# Designing a minibinder against a DUF4262 protein

The starting design was a 70-residue helical minibinder, modelled against a bacterial DUF4262 domain-containing protein. All structures and outcomes here were computed, so every statement about binding rests on calculation rather than experiment.

Target sequence: MLVMSANFDQEILEKIASFGCSVVHIPAEDDLPPFSFSVGITKTVAAPELIVIGLRQELAHVLINDYYEHLRGGETFRAGERYAGFLEGFDVVMARVAESFYEEYLGYNLGFYEGANFEVLQLIYPNTQGFWPWEAEADAWFRARQPLLQEEGR

Starting binder: QFTWAEIYAALQSDDPRDIIAALYELYRARGMSLSEIGEELIRNPYDYGLEDVSEEELKEMLEEIAEELD

Backbone model:
Amino acid sequence: MLVMSANFDQEILEKIASFGCSVVHIPAEDDLPPFSFSVGITKTVAAPELIVIGLRQELAHVLINDYYEHLRGGETFRAGERYAGFLEGFDVVMARVAESFYEEYLGYNLGFYEGANFEVLQLIYPNTQGFWPWEAEADAWFRARQPLLQEEGR
Amino acid sequence: QFTWAEIYAALQSDDPRDIIAALYELYRARGMSLSEIGEELIRNPYDYGLEDVSEEELKEMLEEIAEELD
Repeated sequence: MLVMSANFDQEILEKIASFGCSVVHIPAEDDLPPFSFSVGITKTVAAPELIVIGLRQELAHVLINDYYEHLRGGETFRAGERYAGFLEGFDVVMARVAESFYEEYLGYNLGFYEGANFEVLQLIYPNTQGFWPWEAEADAWFRARQPLLQEEGR
Repeated sequence: QFTWAEIYAALQSDDPRDIIAALYELYRARGMSLSEIGEELIRNPYDYGLEDVSEEELKEMLEEIAEELD
């Protein structure tokens, strides 16, 4: 069974047991943008976990709740696909997170699942002008704010 | 409904009232009632940056915001 710090880990486990998942928010630090991710979705509804990078935690929380509520309603999400409804006026892309990023970004999931036997999607969003982080029109600070967790930067 | 740019701009403030207003608009657009929004925010204060706001203050601000924005 998972062994983590007693107080924080207990709050995560209680949220998963009572509400079906927990959301962890990691504040920005040095050169790293803030990021937020789910824990427990795979256990609860057999679907990938979600990570959102570069957004303030209040908004990231709304997006992860949206994802979970869609899953509870029977919707599925596939890597490489675009989805409307998360950001007014824009699609988002769901992309598979490569396992090589799990230790840096998803340590709580590694502990909770006792290994890497879970999938994670990154919700990738365009800037407020509609340009994706891989497009030349997106400037360097926007691209740096949203590291892409696919092995080839896709 | 608010655009992605409008919501992002509203969330540049650390004032709890601005945060609650942005969250109200986001969750209302997703079909949540005033009561459901209140419950979500009360249950998850850290997640929404509202840990220093009492339950009574939150409910009062949310009611005022709903009257102003509806």

In helix 1 of the binder, W4 lay against target L55, L59, L87, F90, Y125 and T128 and hydrogen-bonded to the backbone of target P126. From helix 2, binder L26, Y27 and R30 converged on target V62, with R30 also forming a salt bridge to target D66. In the loop after helix 3, binder D47 paired with target K15, and binder Y48 rested on target E58 and H61. Each trial mutated the best design so far and was judged against it.

## Helix 1 and its partners

In trial 1, W4Q + I19E was predicted to diminish binding sharply. Binder W4 had covered a largely hydrophobic patch, whereas I19 had only grazed target R56 and E58. The variant could not be placed reliably on the target. Losing the large ring was a plausible cause, although a new carboxylate near target E58 may also have mattered.

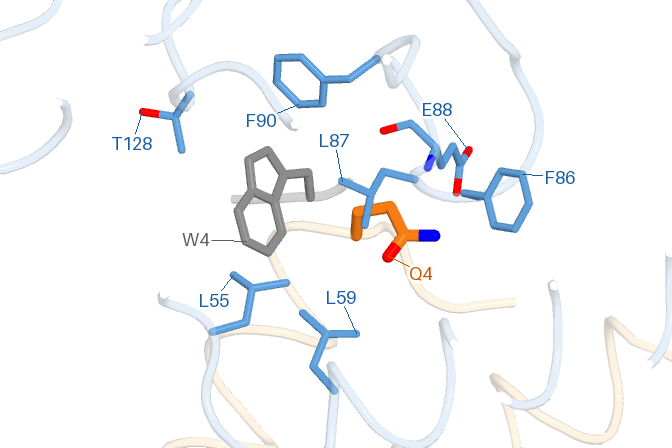
W4Q near target L55, L59, L87 and F90, with the old side chain in gray, the new one in orange and target residues in blue. Here and below, any dashes link polar atoms that lie close in one sampled model; the discussion ignores those that don't recur across predictions.

Trial 2, W4Y + M32Y, outperformed the starting design in silico and was carried forward. Binder Y4 retained contact with target L87, F90 and T128 and the hydrogen bond to the P126 backbone, but covered less of the patch than tryptophan. Binder Y32 brushed target E69, where methionine had made no lasting contact. Several polar contacts elsewhere disappeared, so the contacts did not readily explain the gain.

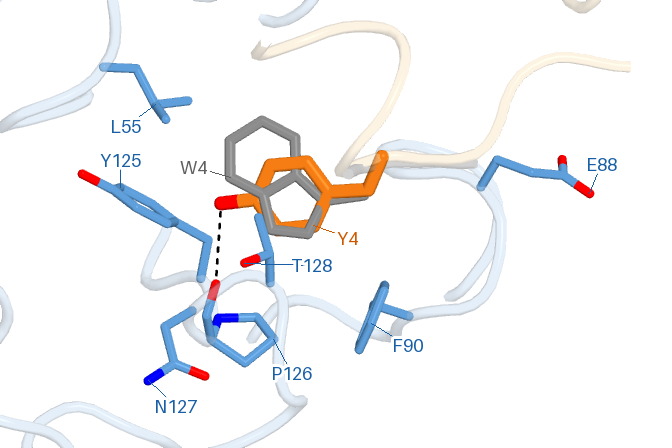
W4Y beside target F90, P126 and T128.

Y4D + Y27F, in trial 3, was expected to hurt badly. No dependable pose emerged. Aspartate put a charge where a ring had met target L87 and F90, while phenylalanine lacked the hydroxyl with which binder Y27 could bond to target N65. Either change could have been responsible.

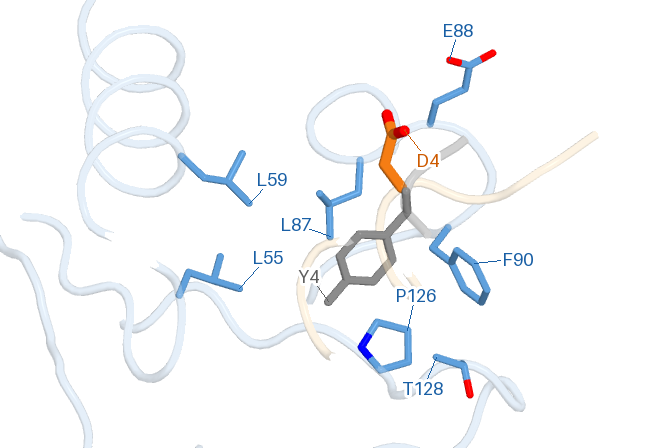
Y4D near target L87, F90 and P126.

Trial 4 introduced Q12Y, which underperformed in silico. Binder Q12 had only skimmed target R56, and the tyrosine packed against it. Aromatic rings often pair well with arginine, so this added contact left the decline unexplained.

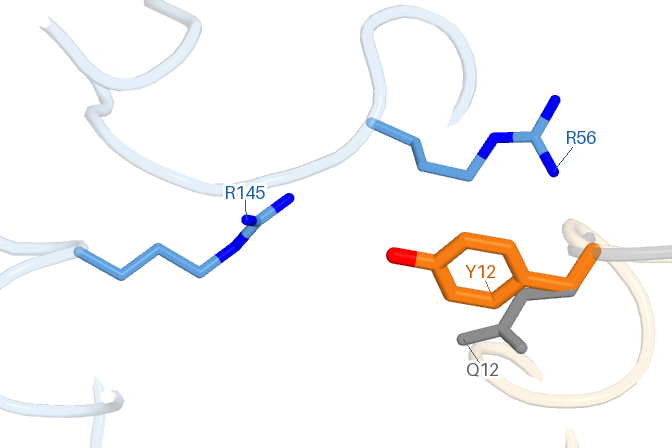
Q12Y with target R56 and R145.

L11S, in trial 5, was predicted to diminish binding. Serine preserved the binder's backbone hydrogen bond to target R56 but gave up leucine's packing on target E58 and L59. Polar contacts gained elsewhere, including a salt bridge from binder D47 to target K15, apparently did not make up for the lost nonpolar surface.

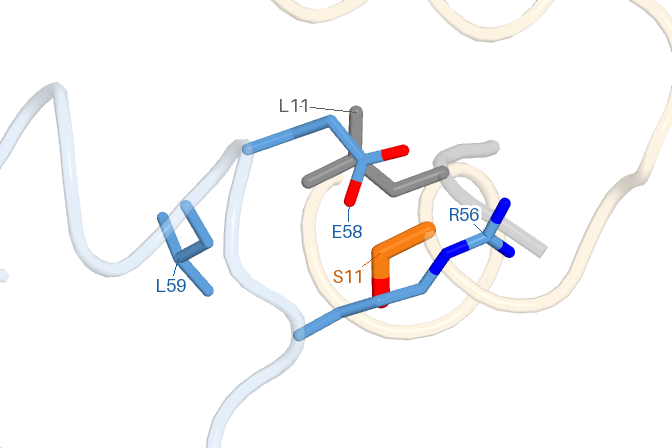
L11S beside target R56, E58 and L59.

## Polar contacts and the hydrophobic patch

In trial 6, R30Y + Y46R underperformed by a wide margin in silico. Binder R30 had packed on target V62, paired with D66 and hydrogen-bonded to the F86 backbone, a combination that neutral tyrosine could not fully reproduce. Binder Y46 had bonded to target Q57 through its backbone, which arginine could in principle also do. This made R30Y the likelier culprit, but the variant's pose was too uncertain to check.

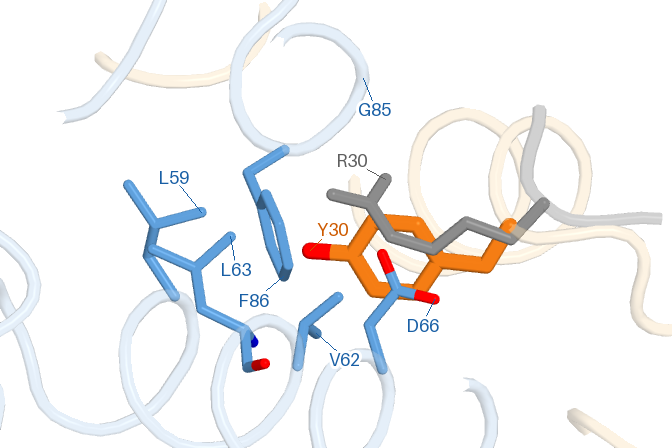
R30Y near target V62, D66 and F86, with the variant superimposed on the earlier design's pose.

Trial 7 combined Y4M + E40D and was expected to hurt severely. Methionine kept binder position 4 hydrophobic but removed the flat ring, and aspartate shortened the side chain that had reached target N65. The model again found no trustworthy placement, and the two effects could not be separated.

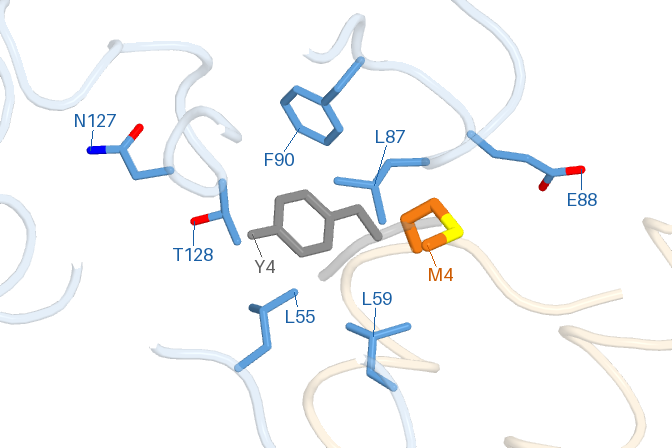
Y4M near target L87, F90 and T128.

Y4W, in trial 8, performed about the same in silico, and tyrosine was retained. Tryptophan regained contact with target L55, L59 and Y125 and added a backbone hydrogen bond to target E88, without evident benefit. Because the two rings were roughly equivalent here, the gain in trial 2 probably came from M32Y.

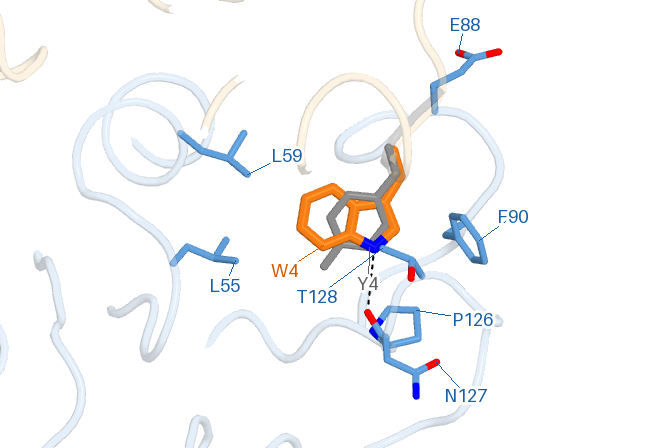
Y4W among target L55, L59, F90 and P126.

## The loop after helix 3 and the edges of the site

In trial 9, G49S was predicted to boost binding greatly and was adopted. Binder G49 had only brushed target Q57 and E58, whereas serine packed against E58 and hydrogen-bonded to it. A small hydroxyl suits a nearby carboxylate, and replacing glycine may also have steadied the loop. Salt bridges from binder D14 to target R56 and binder D47 to target K15 returned, although binder L11 slipped off target L59.

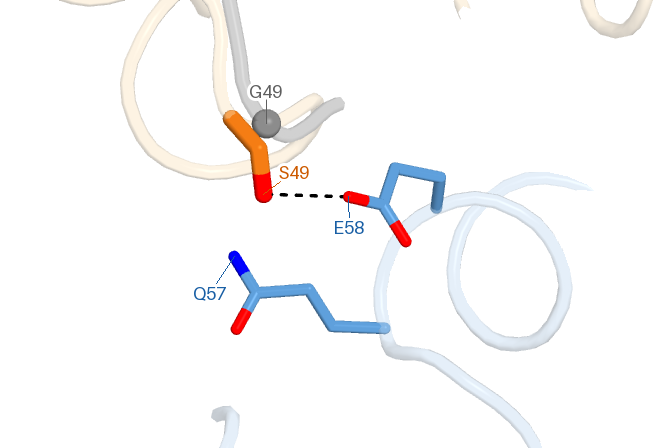
G49S beside target Q57 and E58.

E25Y, in trial 10, was expected to help and joined the best design so far. Binder E25 had made no stable contact, but tyrosine packed on target E88. Replacing an acid near another acid may also have eased repulsion. Meanwhile, binder Y8 shifted from target T128 to R56 and L59, so part of the benefit may have been indirect.

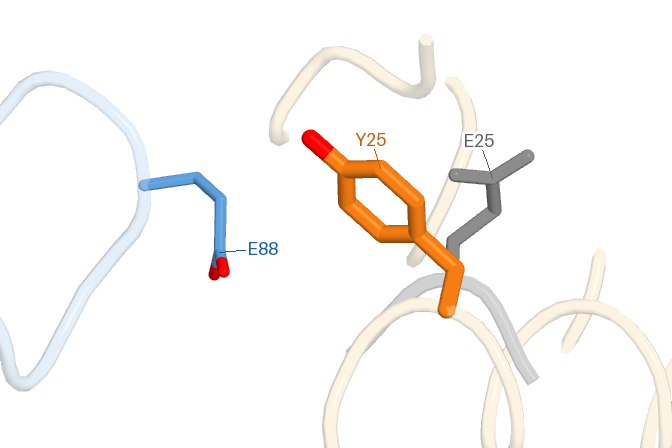
E25Y next to target E88.

Trial 11, Y8L + D47S, outperformed the best design so far in silico, and both mutations were kept. Binder L8 made only glancing contacts, giving up tyrosine's packing on target R56 and L59 and its bond to the R56 backbone. Binder S47 exchanged the salt bridge to target K15 for hydrogen bonds to target H25 and H61, while keeping its backbone bond to Q57. A compact hydroxyl may have fitted the histidines better, but neither mutation was tested alone.

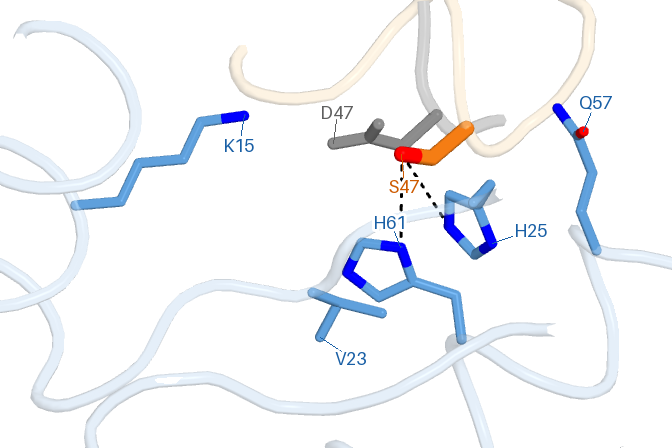
D47S among target K15, H25, Q57 and H61.

## Packing along the helices

In trial 12, Y4F was predicted to leave binding essentially unchanged and was not adopted. Phenylalanine lost the hydrogen bond to the target P126 backbone, kept the packing on target L87, F90, N127 and T128, and added L55 and L59. The ring therefore seemed to matter more than the hydroxyl.

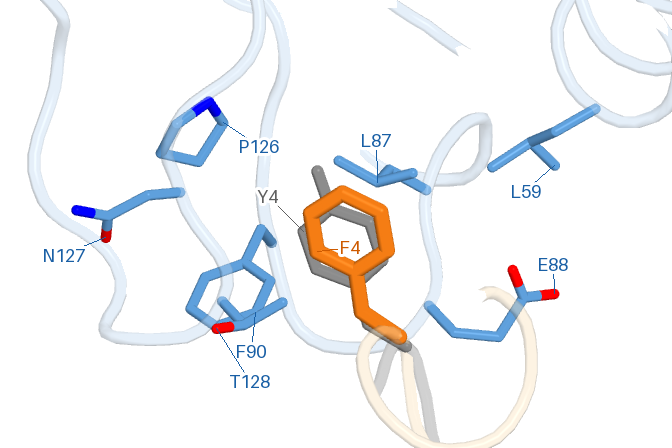
Y4F among target L59, L87, F90 and P126.

L26R + S49K, in trial 13, was expected to hurt. Binder R26 left target L59 and reached D66 and the F86 backbone, while binder R30 lost its own contacts with target V62 and F86, suggesting that the arginines competed. Binder K49 formed a salt bridge with target E58 but also brought its positive charge close to target R56. Each new ion pair thus came with a possible cost.

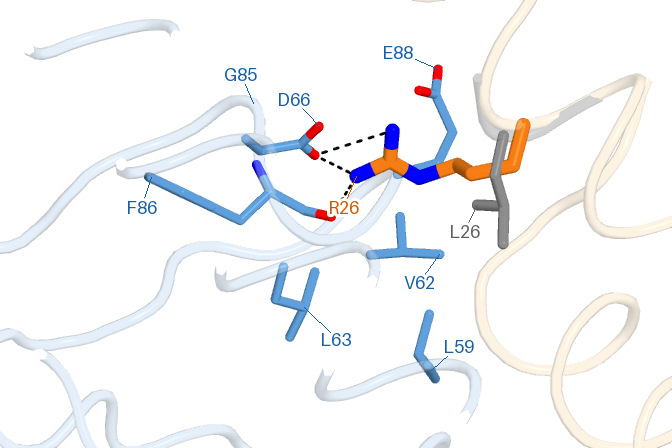
L26R near target L59, V62, D66 and F86.

Trial 14, L23A + A29L, underperformed heavily in silico. Binder L23 had lightly touched target E58 and V62, and alanine lost that contact, while the new binder L29 just reached target E88. Such marginal changes hardly accounted for the drop. However, binder L11 and Q12 also lost their packing on the target, suggesting that changes in helix 2 had disturbed the seating of helix 1.

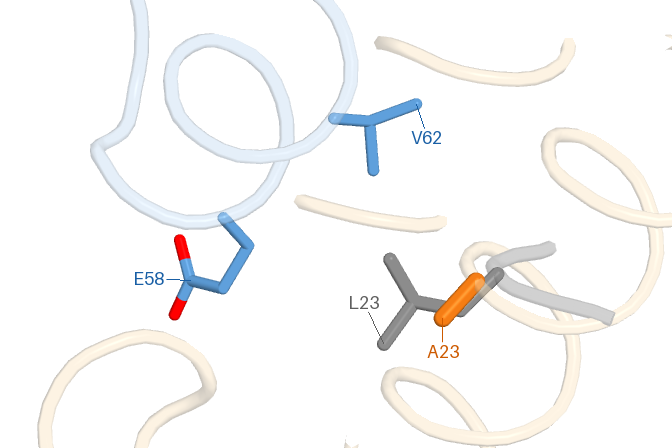
L23A with target E58 and V62.

## Contacts around target E58 and T128

Y48K, in trial 15, was predicted to diminish binding substantially. The binder's tyrosine had packed on target E58 and H61, but lysine held no contact, despite its charge being complementary to E58. Neighboring binder S47 lost its hydrogen bonds to target H25, Q57 and H61. The ring probably helped position the whole loop.

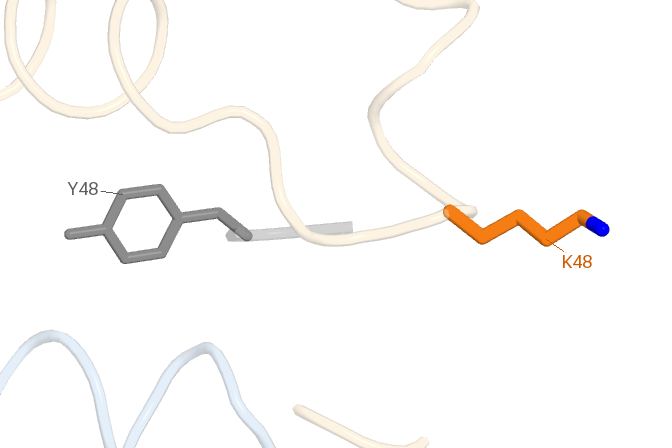
Y48K, with the earlier binder superimposed on the variant's pose.

In trial 16, F2E + S49A was expected to hurt considerably. Binder F2 had grazed target E88, where an acid might be repelled, and the glutamate made no lasting contact. Binder A49 lost both the packing and the hydrogen bond to target E58, and binder S47 again lost its hydrogen bonds. This agreed with the value of serine in trial 9, although F2E may have contributed.

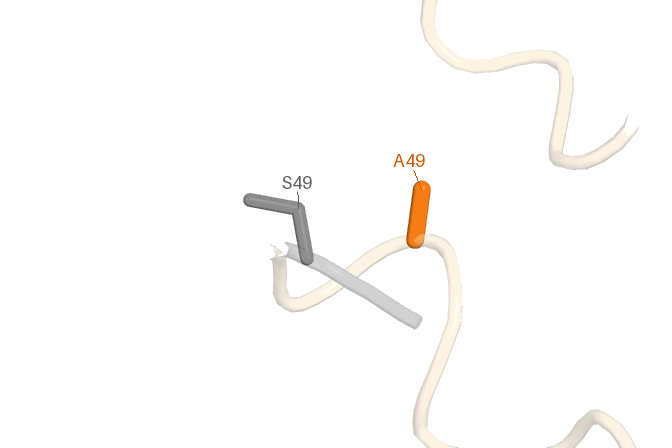
S49A, with the earlier binder overlaid on the variant's pose.

A5L + L11M, in trial 17, underperformed markedly in silico. Binder L5 touched target T128 just as alanine had. Binder M11 kept the backbone bond to target R56 and the packing on E58 but, like serine before it, missed L59. Binder Q12 and S49 also lost packing contacts. Extra bulk may have shifted helix 1, though these modest changes did not clearly explain so large a decline.

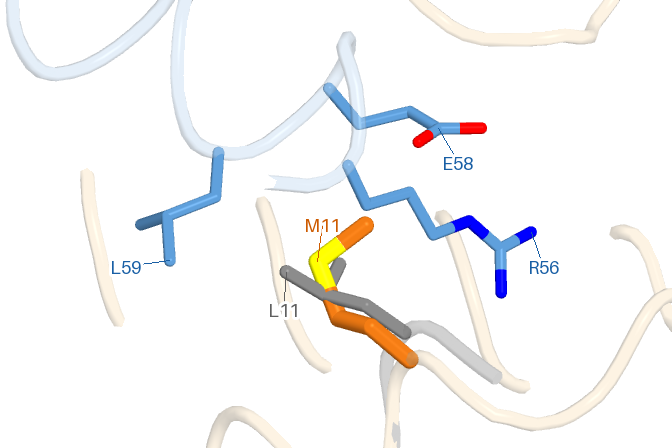
L11M beside target R56, E58 and L59.

Trial 18 paired Y4N + E40F and was predicted to diminish binding strongly. Binder N4 retained none of tyrosine's contacts with the patch around target L87 and F90. Binder F40 packed on target N65 and E69 but could not replace glutamate's hydrogen bonds to target H61 and N65. Both losses plausibly contributed.

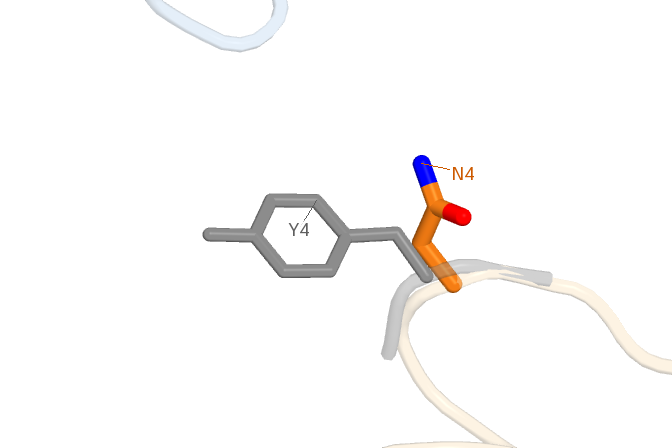
Y4N, with the earlier binder superimposed on the variant's pose.

## What the predictions favor

The best design overall came from trial 11 and carried W4Y + Y8L + E25Y + M32Y + D47S + G49S. It far outperformed the starting design in silico, and its interface was modelled with confidence.

Final binder: QFTYAEILAALQSDDPRDIIAALYYLYRARGYSLSEIGEELIRNPYSYSLEDVSEEELKEMLEEIAEELD

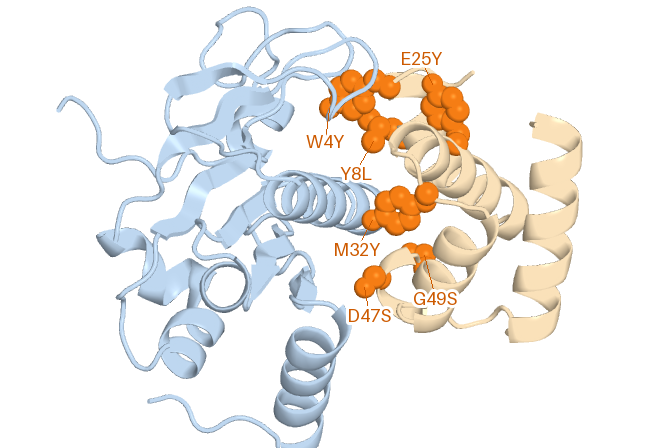
The final complex, with the target in pale blue, the binder in pale orange and side chains that differ from the start as orange spheres.

The predictions favored an aromatic ring at binder position 4, facing target L87, F90 and T128, with tyrosine, tryptophan and phenylalanine about equal. Every nonaromatic replacement fared far worse, though each came with a second mutation. Along the helices, the preferred designs kept binder L11 and L26 near target L59, R30 against target D66, and Y27 and E40 bonding to target N65. Tyrosine was favored at binder position 25, beside target E88, and probably at position 32.

In the loop, the models preferred a ring flanked by small hydroxyls: binder S47 toward target H25 and H61, Y48 on target E58 and H61, and S49 bonding to target E58. They argued against trading packing residues for charged ones, crowding binder R30 with a second arginine, or adding bulk at positions 5 and 12, although some of that evidence came from paired mutations.